# Designing a minibinder against a SAM-dependent methyltransferase

Our target is a SAM-dependent methyltransferase, or possibly one domain of it. The site we are looking at consists of exposed strands, nearby helices and the loops around them.

Here is the target: MEICGSAYERQKVRNENDFYPTPHSIVKLLANYSEWESLYVWEPCAGDFRLVEALQTRDYKVIATDLDQGQDFFDFKEAPCPHLMTNPPFKMIRPFIDHAFAIGVERMVLVCPKRLWACKKGWEQFHRHRPARFINLNWREDYLGKGGSPDRALAISIWESPNASRCQYEVWSKPYE

And here is our starting binder, 69 residues long: MARERLVNRAVIVRDEDGKPIATMNAKVPPDQEELTPEQIAEVRKDAEHFGSFFKNVKELTLEPKRRKR

The two are predicted to dock like this:
């Protein structure tokens, strides 16, 4: 099944994402995750390349692909490298996680909703692909003009293997405000 | 200091038909227009260490400098 292949959903995301990019505070936080410097990392949802450029300033070796450039993440049969870092479309995040591990991703960092695990599908997925860390971000600065929304309450999920034996819960404050 | 100044440039990964299939990066001298064979070998060697994606890669080229639209 081609979940990311809906023309309507892709078109809608494109039209909206031109005005809702990954917040710079999140991009900076991800790029400061220095545990993977000098390793290859795959960014399969490169978008406007904002995260790619931030990682490159820190000497990451980046493989960037994007649906807009003809490379649908869900069409990959093997991951181009075992490390993945991205802000995926949240509507597709559960099949994204499953597909990533099915094609050989071993370590992954995702921007995700805070409530990713707080439902039946989340509970089931947490048991088959438990992250090693789940990091609740305690700020909401990029909601100007729209107000607070659960979809804008962000967290970071970090995997060091496809299914960790335990998950460390953390809360981070916004660095220097 | 004896070393050249390097800048990050996009490296286009292409299949056997010349189709771009991914973008990577390399640090190269600012005036360089094409990757050298040594640079190509270095990028390919690193990538092949971690995955099979590059087994089907035919060509690595520097992205041309973009004209401001």
């Amino acid at each position: 099944m081609e979940i990311c292949g809906s023309a309507y959903e892709r078109q809608k995301v494109r039209n909206e994402n031109d005005f809702y990019p990954t917040p710079h505070s999140i991009v900076k936080l991800l790029a400061n995750y220095s545990e993977w410097e000098s390793l290859y990392v795959w960014e399969p949802c490169a978008g406007d390349f904002r995260l790619v450029e931030a990682l490159q300033t820190r000497d990451y070796k980046v493989i960037a692909t994007d649906l807009d450039q003809g490379q649908d993440f869900f069409d990959f049969k093997e991951a181009p490298c075992p490390h993945l870092m991205t802000n995926p479309p949240f509507k597709m995040i559960r099949p994204f996680i499953d597909h990533a591990f099915a094609i050989g991703v071993e370590r992954m960092v995702l921007v995700c909703p805070k409530r990713l695990w707080a439902c039946k599908k989340g509970w089931e997925q947490f048991h088959r692909h438990r992250p090693a860390r789940f990091i609740n971000l305690n700020w909401r600065e990029d909601y100007l003009g729209k107000g607070g929304s659960p979809d804008r309450a962000l967290a970071i999920s970090i995997w060091e293997s496809p299914n960790a034996s335990r998950c460390q819960y953390e809360v981070w404050s916004k660095p220097y405000e | 200091m004896a070393r050249e100044r390097l800048v990050n440039r996009a490296v286009i990964v292409r299949d056997e038909d010349g189709k771009p299939i991914a973008t990577m990066n390399a640090k190269v001298p600012p005036d360089q227009e094409e990757l050298t064979p040594e640079q190509i070998a270095e990028v390919r060697k690193d990538a092949e260490h971690f995955g099979s994606f590059f087994k089907n890669v035919k060509e690595l080229t520097l992205e041309p400098k973009r004209r401001k639209r």

The binder's second strand pairs with the target's backbone at A64, while its helix lies against the target's Y40. We build each variant on the best design so far, which we call the parent. Every structure and binding effect here is computed, and would take experiments to confirm.

## 1. P20I

We begin with P20I, in a binder loop where the proline has no lasting contact with the target. In the prediction, this change seems to help binding.

I20 makes a backbone hydrogen bond to the target's Q71. Elsewhere, the binder's T23 settles against the target's F49, and its D46 against the target's K61. Replacing proline may let the loop seat itself better, although that could depend on which side chain takes its place. This variant becomes the parent.

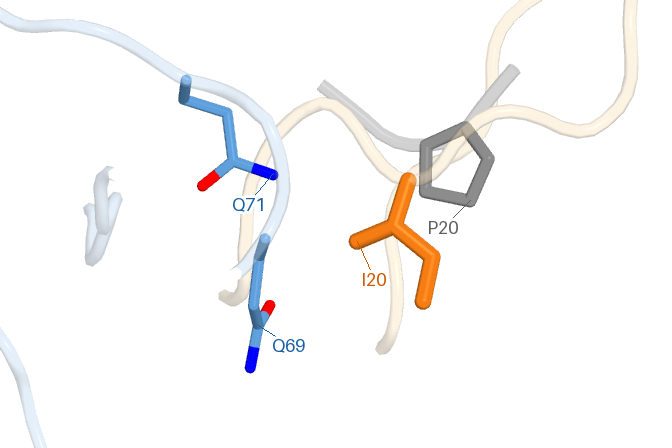
P20I beside the target's Q69 and Q71, with the old side chain gray, the new one orange and target residues blue. Dashes in these pictures mark polar contacts in a single prediction; some don't hold up in repeat predictions, and the text doesn't count them.

## 2. K19Y/G51V

Next come two loop changes, K19Y/G51V. The binder's K19 only grazes the target's G70, and its G51 grazes the target's P80. The result is predicted to bind far more loosely than the parent.

The model cannot place this binder reliably. Added bulk or lost glycine flexibility could be responsible, but we cannot separate the two changes. We keep the parent.

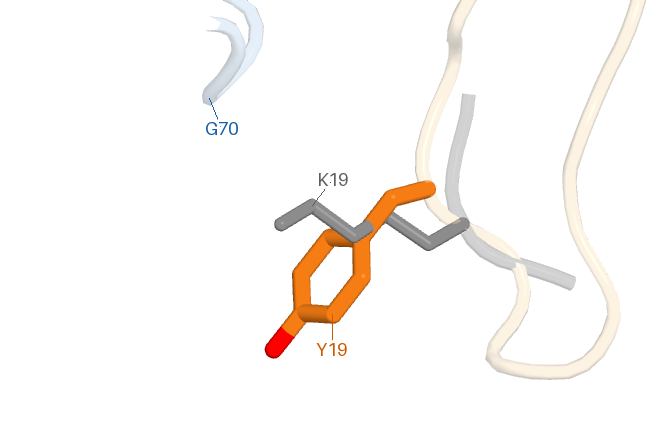
K19Y near the target's G70, with the variant laid onto the parent's pose.

## 3. I21Q/F50K

Now take I21Q/F50K. On the binder's second strand, I21 brushes the target's T65 and Q71, while F50, on the helix, rests against the target's Y40, I63, P80 and C81. According to the model, binding drops sharply.

No dependable pose emerges. A charged lysine probably suits that largely hydrophobic patch poorly, though the glutamine may contribute too. The parent stays.

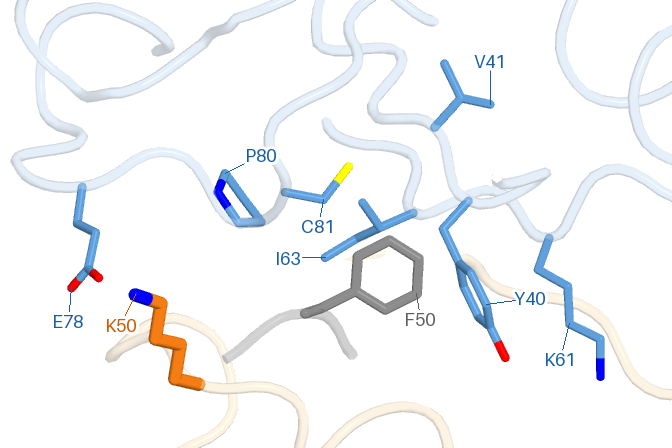
F50K near the target's Y40, I63, P80 and C81, with the variant laid onto the parent's pose.

## 4. A22W/F50V

In A22W/F50V, we replace the same phenylalanine along with A22, a binder strand residue that sits against the target's I63. The prediction is that this variant likely binds much more weakly.

Its placement is uncertain. Tryptophan may crowd the paired strands, or valine may be too short to cover the patch. Neither change is kept.

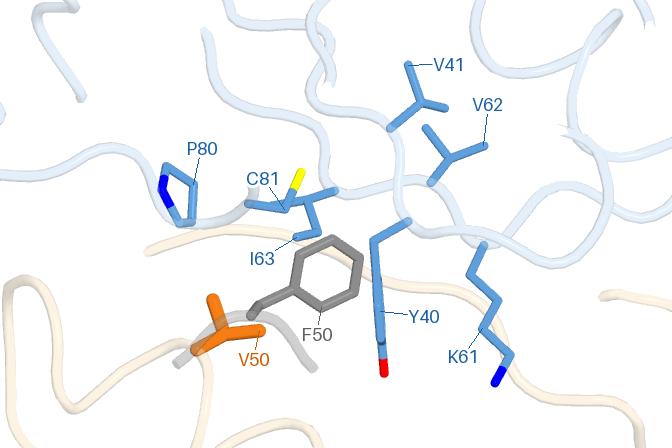
F50V among the target's Y40, I63, P80 and C81.

## 5. A22Y/F53Y

A22Y/F53Y changes that alanine together with the binder's F53, a loop residue touching the target's I63, F76 and P80. In the model, the pair seems to hurt binding badly.

We get no trustworthy pose. One change adds a large ring, and the other brings a hydroxyl to a nonpolar surface, so either could be at fault. We stay with the parent.

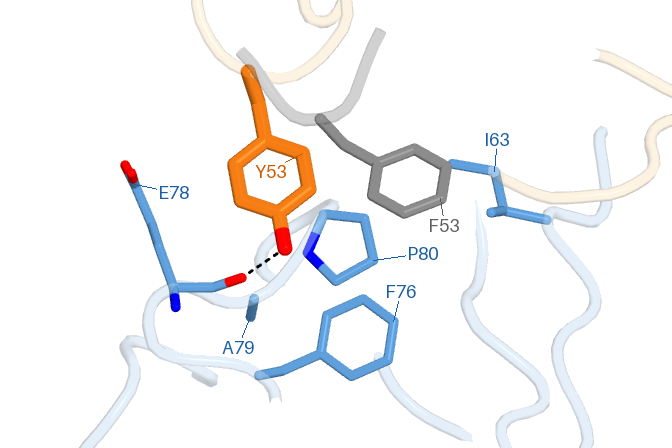
F53Y near the target's I63, F76 and P80.

## 6. K27E

Here we evaluate K27E, on the binder's second strand, where the lysine forms a salt bridge with the target's D59. The resulting binder is predicted to be looser than the parent.

The glutamate puts a negative charge near that aspartate, so attraction presumably gives way to repulsion. We keep the lysine.

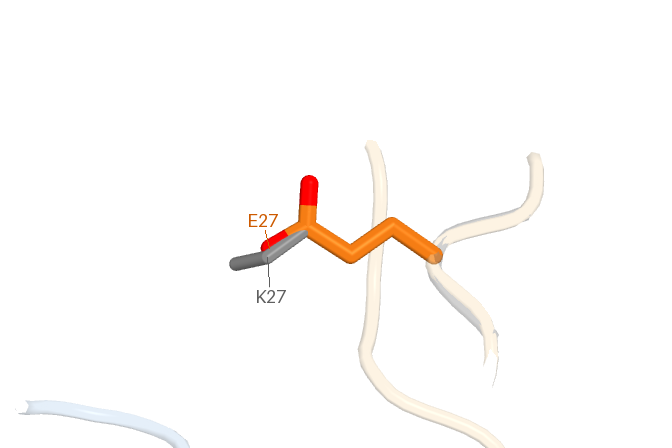
K27E, with the parent laid onto the new pose and no target residue close enough to be drawn.

## 7. A22W

Now consider A22W alone, replacing the methyl group that meets the target's I63. Modelled binding falls steeply.

The binder has no convincing placement, so tryptophan is enough for a large loss even with F50 intact. There is probably little room here, which would also fit the tyrosine variant. Alanine stays.

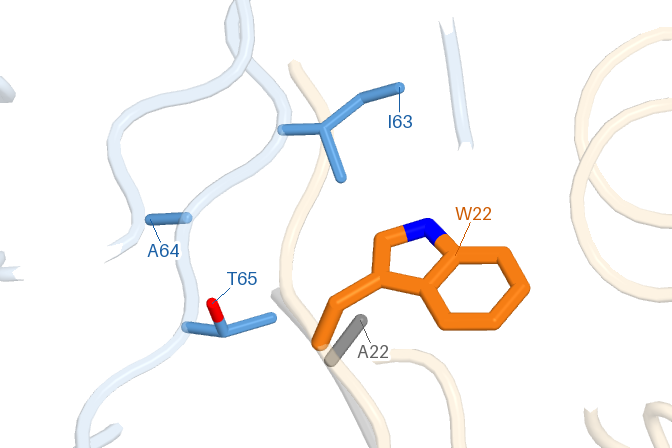
A22W beside the target's I63, A64 and T65.

## 8. F53I

With F53I, we exchange the binder's ring against the target's I63, F76 and P80 for a branched side chain. This variant is expected to bind less tightly than the parent.

Of those three partners, isoleucine retains only P80, which the binder's F54 now also touches. Hydrophobicity alone appears insufficient, and the ring's reach probably matters. The parent stands.

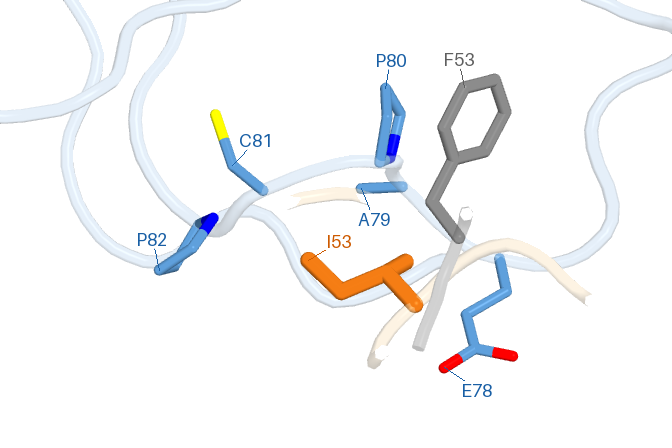
F53I near the target's A79, P80 and C81, with the parent laid onto the new pose.

## 9. I20A

I20A shortens the binder residue that makes the backbone hydrogen bond to the target's Q71. Computationally, this seems to hurt binding a great deal.

The pose becomes unreliable. Alanine has the same backbone groups as isoleucine, so simply removing proline cannot explain our earlier gain. The larger side chain may support the loop's shape, but the contacts do not settle this. We retain I20.

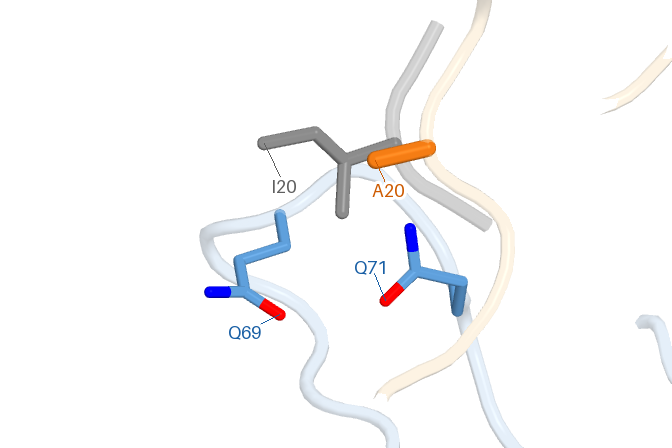
I20A beside the target's Q69 and Q71.

## 10. A22G/F50H

Our next variant is A22G/F50H. The binder's A22 and F50 both touch the target's I63, and F50 also meets its Y40, P80 and C81. The resulting binder is predicted to be much looser than the parent.

The model finds no firm placement. Glycine removes a packing group and can destabilize a strand, while histidine makes the ring more polar. This pair alone cannot tell us which matters, and we keep neither.

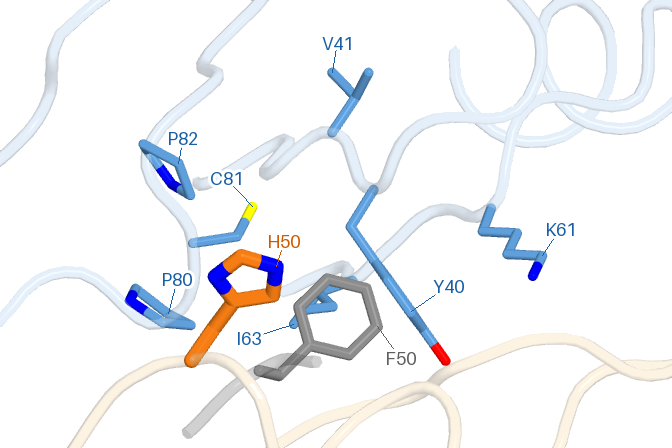
F50H among the target's Y40, I63, P80 and C81.

## 11. I21Q

We turn to I21Q by itself, where the binder's isoleucine lightly touches the target's T65 and Q71. Per the model, binding moves downward.

Glutamine makes the same faint contacts, so they offer no explanation; perhaps branched isoleucine supports the strand better. The loss is smaller than with I21Q/F50K, suggesting that the lysine added harm there. The parent is unchanged.

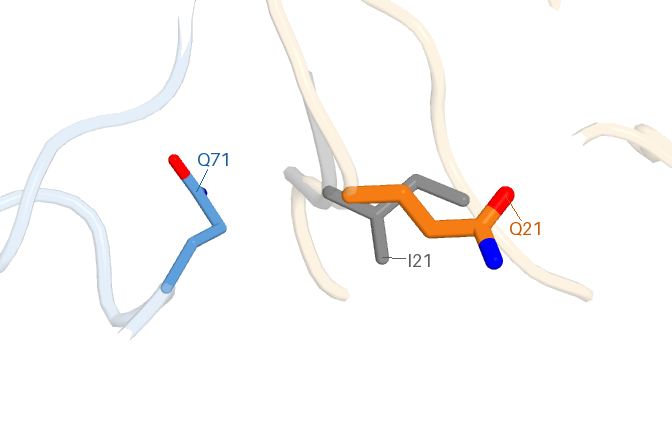
I21Q next to the target's Q71.

## 12. F54V

F54V replaces a binder loop residue that leans on the target's I63. Predicted binding is about on par with the parent's.

Valine hardly reaches I63, but the binder's G51 gains a hydrogen bond between its backbone and that of the target's P80. These effects may cancel, or this ring may contribute little. Without a gain, we keep F54.

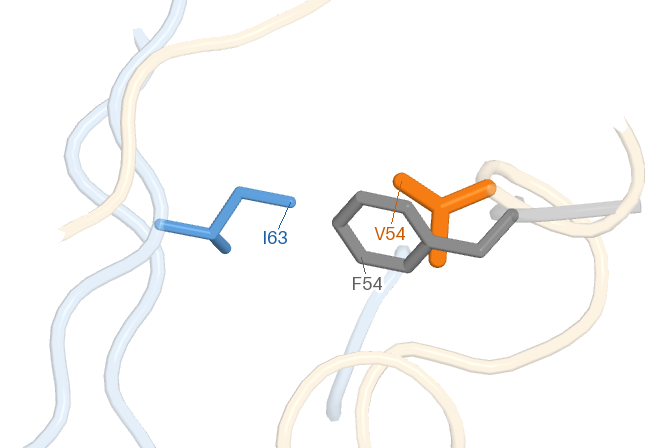
F54V next to the target's I63.

## 13. A10S/E63K

A10S/E63K changes the binder's first strand and a loop near its C terminus, where neither old residue holds a steady target contact. Together, they seem to help binding in the model.

S10 forms a hydrogen bond to the target's Q56, and the binder's K63 lies against the target's F49. The binder's N8 gains a hydrogen bond to the target's Y60 backbone, while its D46 stops packing against the target's K61. The serine hydroxyl and the lysine's long hydrocarbon stem could both help, and we cannot divide the credit. This is our new parent.

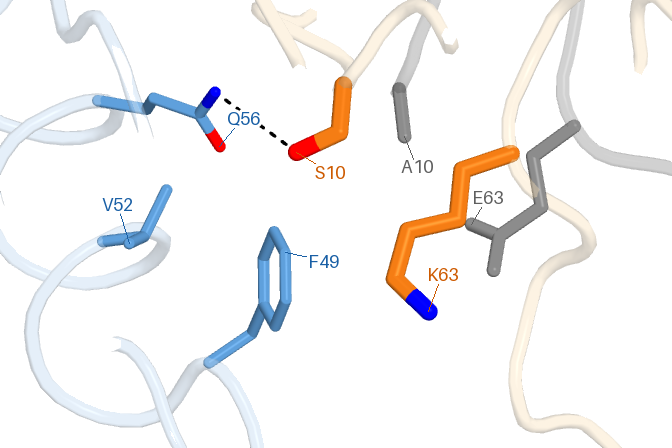
A10S/E63K with the target's F49, V52 and Q56.

## 14. N8I/K63L

Now we evaluate N8I/K63L. The binder's N8 rests on the target's Q56 and hydrogen bonds to the backbone at Q56 and Y60, while its K63 meets the target's F49. The result is a looser predicted binder than the parent.

I8 still touches Q56 but cannot make those side-chain hydrogen bonds, and L63 has no steady partner. The binder's S10 also loses its bond to Q56, though its N25 gains one to the target's Y60 backbone. A disrupted polar network, the lost F49 contact or both may explain the drop. We keep the parent.

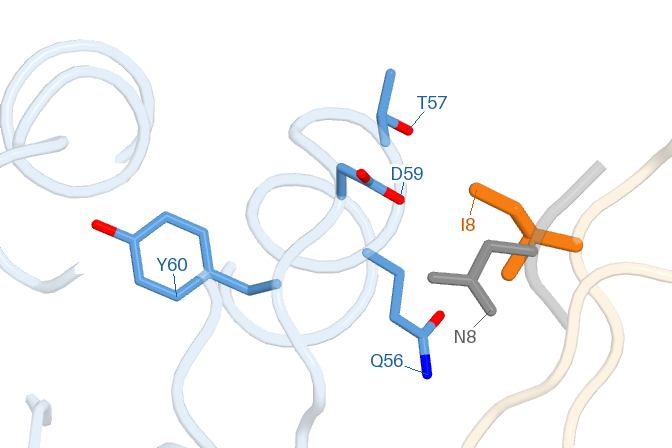
N8I near the target's Q56, T57, D59 and Y60.

## 15. F50H

Here F50H comes alone, in a parent whose phenylalanine contacts the target's Y40, I63 and C81. Modelled binding moves upward.

Histidine still packs against Y40 and I63, and adds a hydrogen bond to the target's P80 backbone. The binder's M24 gains contact with the target's I63 as its F54 loses it. A flat ring that can also hydrogen bond seems to suit this patch. That points to glycine as the trouble in A22G/F50H, although the parent differed then. We keep H50.

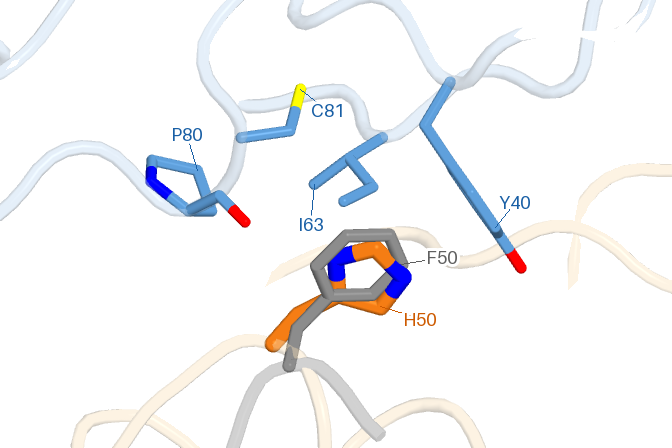
F50H with the target's Y40, I63, P80 and C81.

## What this target wants

Our best design carries P20I/A10S/E63K/F50H. It has a confidently modelled interface and is predicted to bind far better than the starting design.

Here is its sequence: MARERLVNRSVIVRDEDGKIIATMNAKVPPDQEELTPEQIAEVRKDAEHHGSFFKNVKELTLKPKRRKR

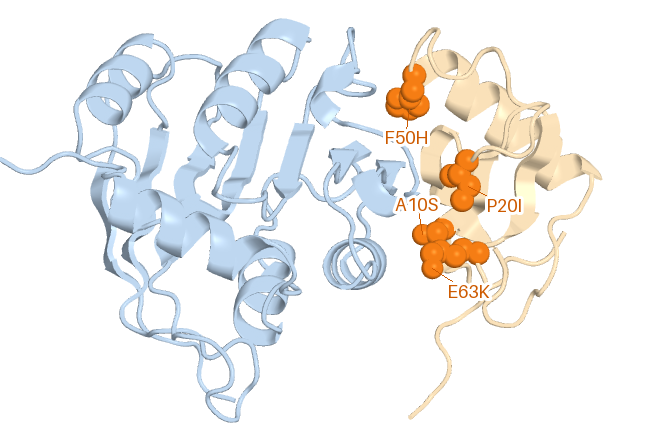
The final complex, with the target pale blue, the binder pale orange and side chains that differ from the start as orange spheres.

The predictions favor a binder strand paired with the target's A64 through T23, with isoleucines at binder positions 20 and 21 and a small alanine at 22. Over the target's hydrophobic patch, they favor two rings: histidine at 50, reaching Y40, I63 and the P80 backbone, and phenylalanine at 53, against F76. The binder's M24 adds packing there, while position 54 tolerates valine.

Around this core, the predictions favor a positive charge at binder position 27, facing the target's D59. They also favor the polar N8 and S10 near the target's Q56, and lysine at binder position 63 against the target's F49, though these were only tested in pairs.

They argue against bulk at binder position 22, and probably glycine too. The model also disfavors alanine or proline at 20, glutamine at 21, a negative charge at 27 and trading the ring at 53 for isoleucine.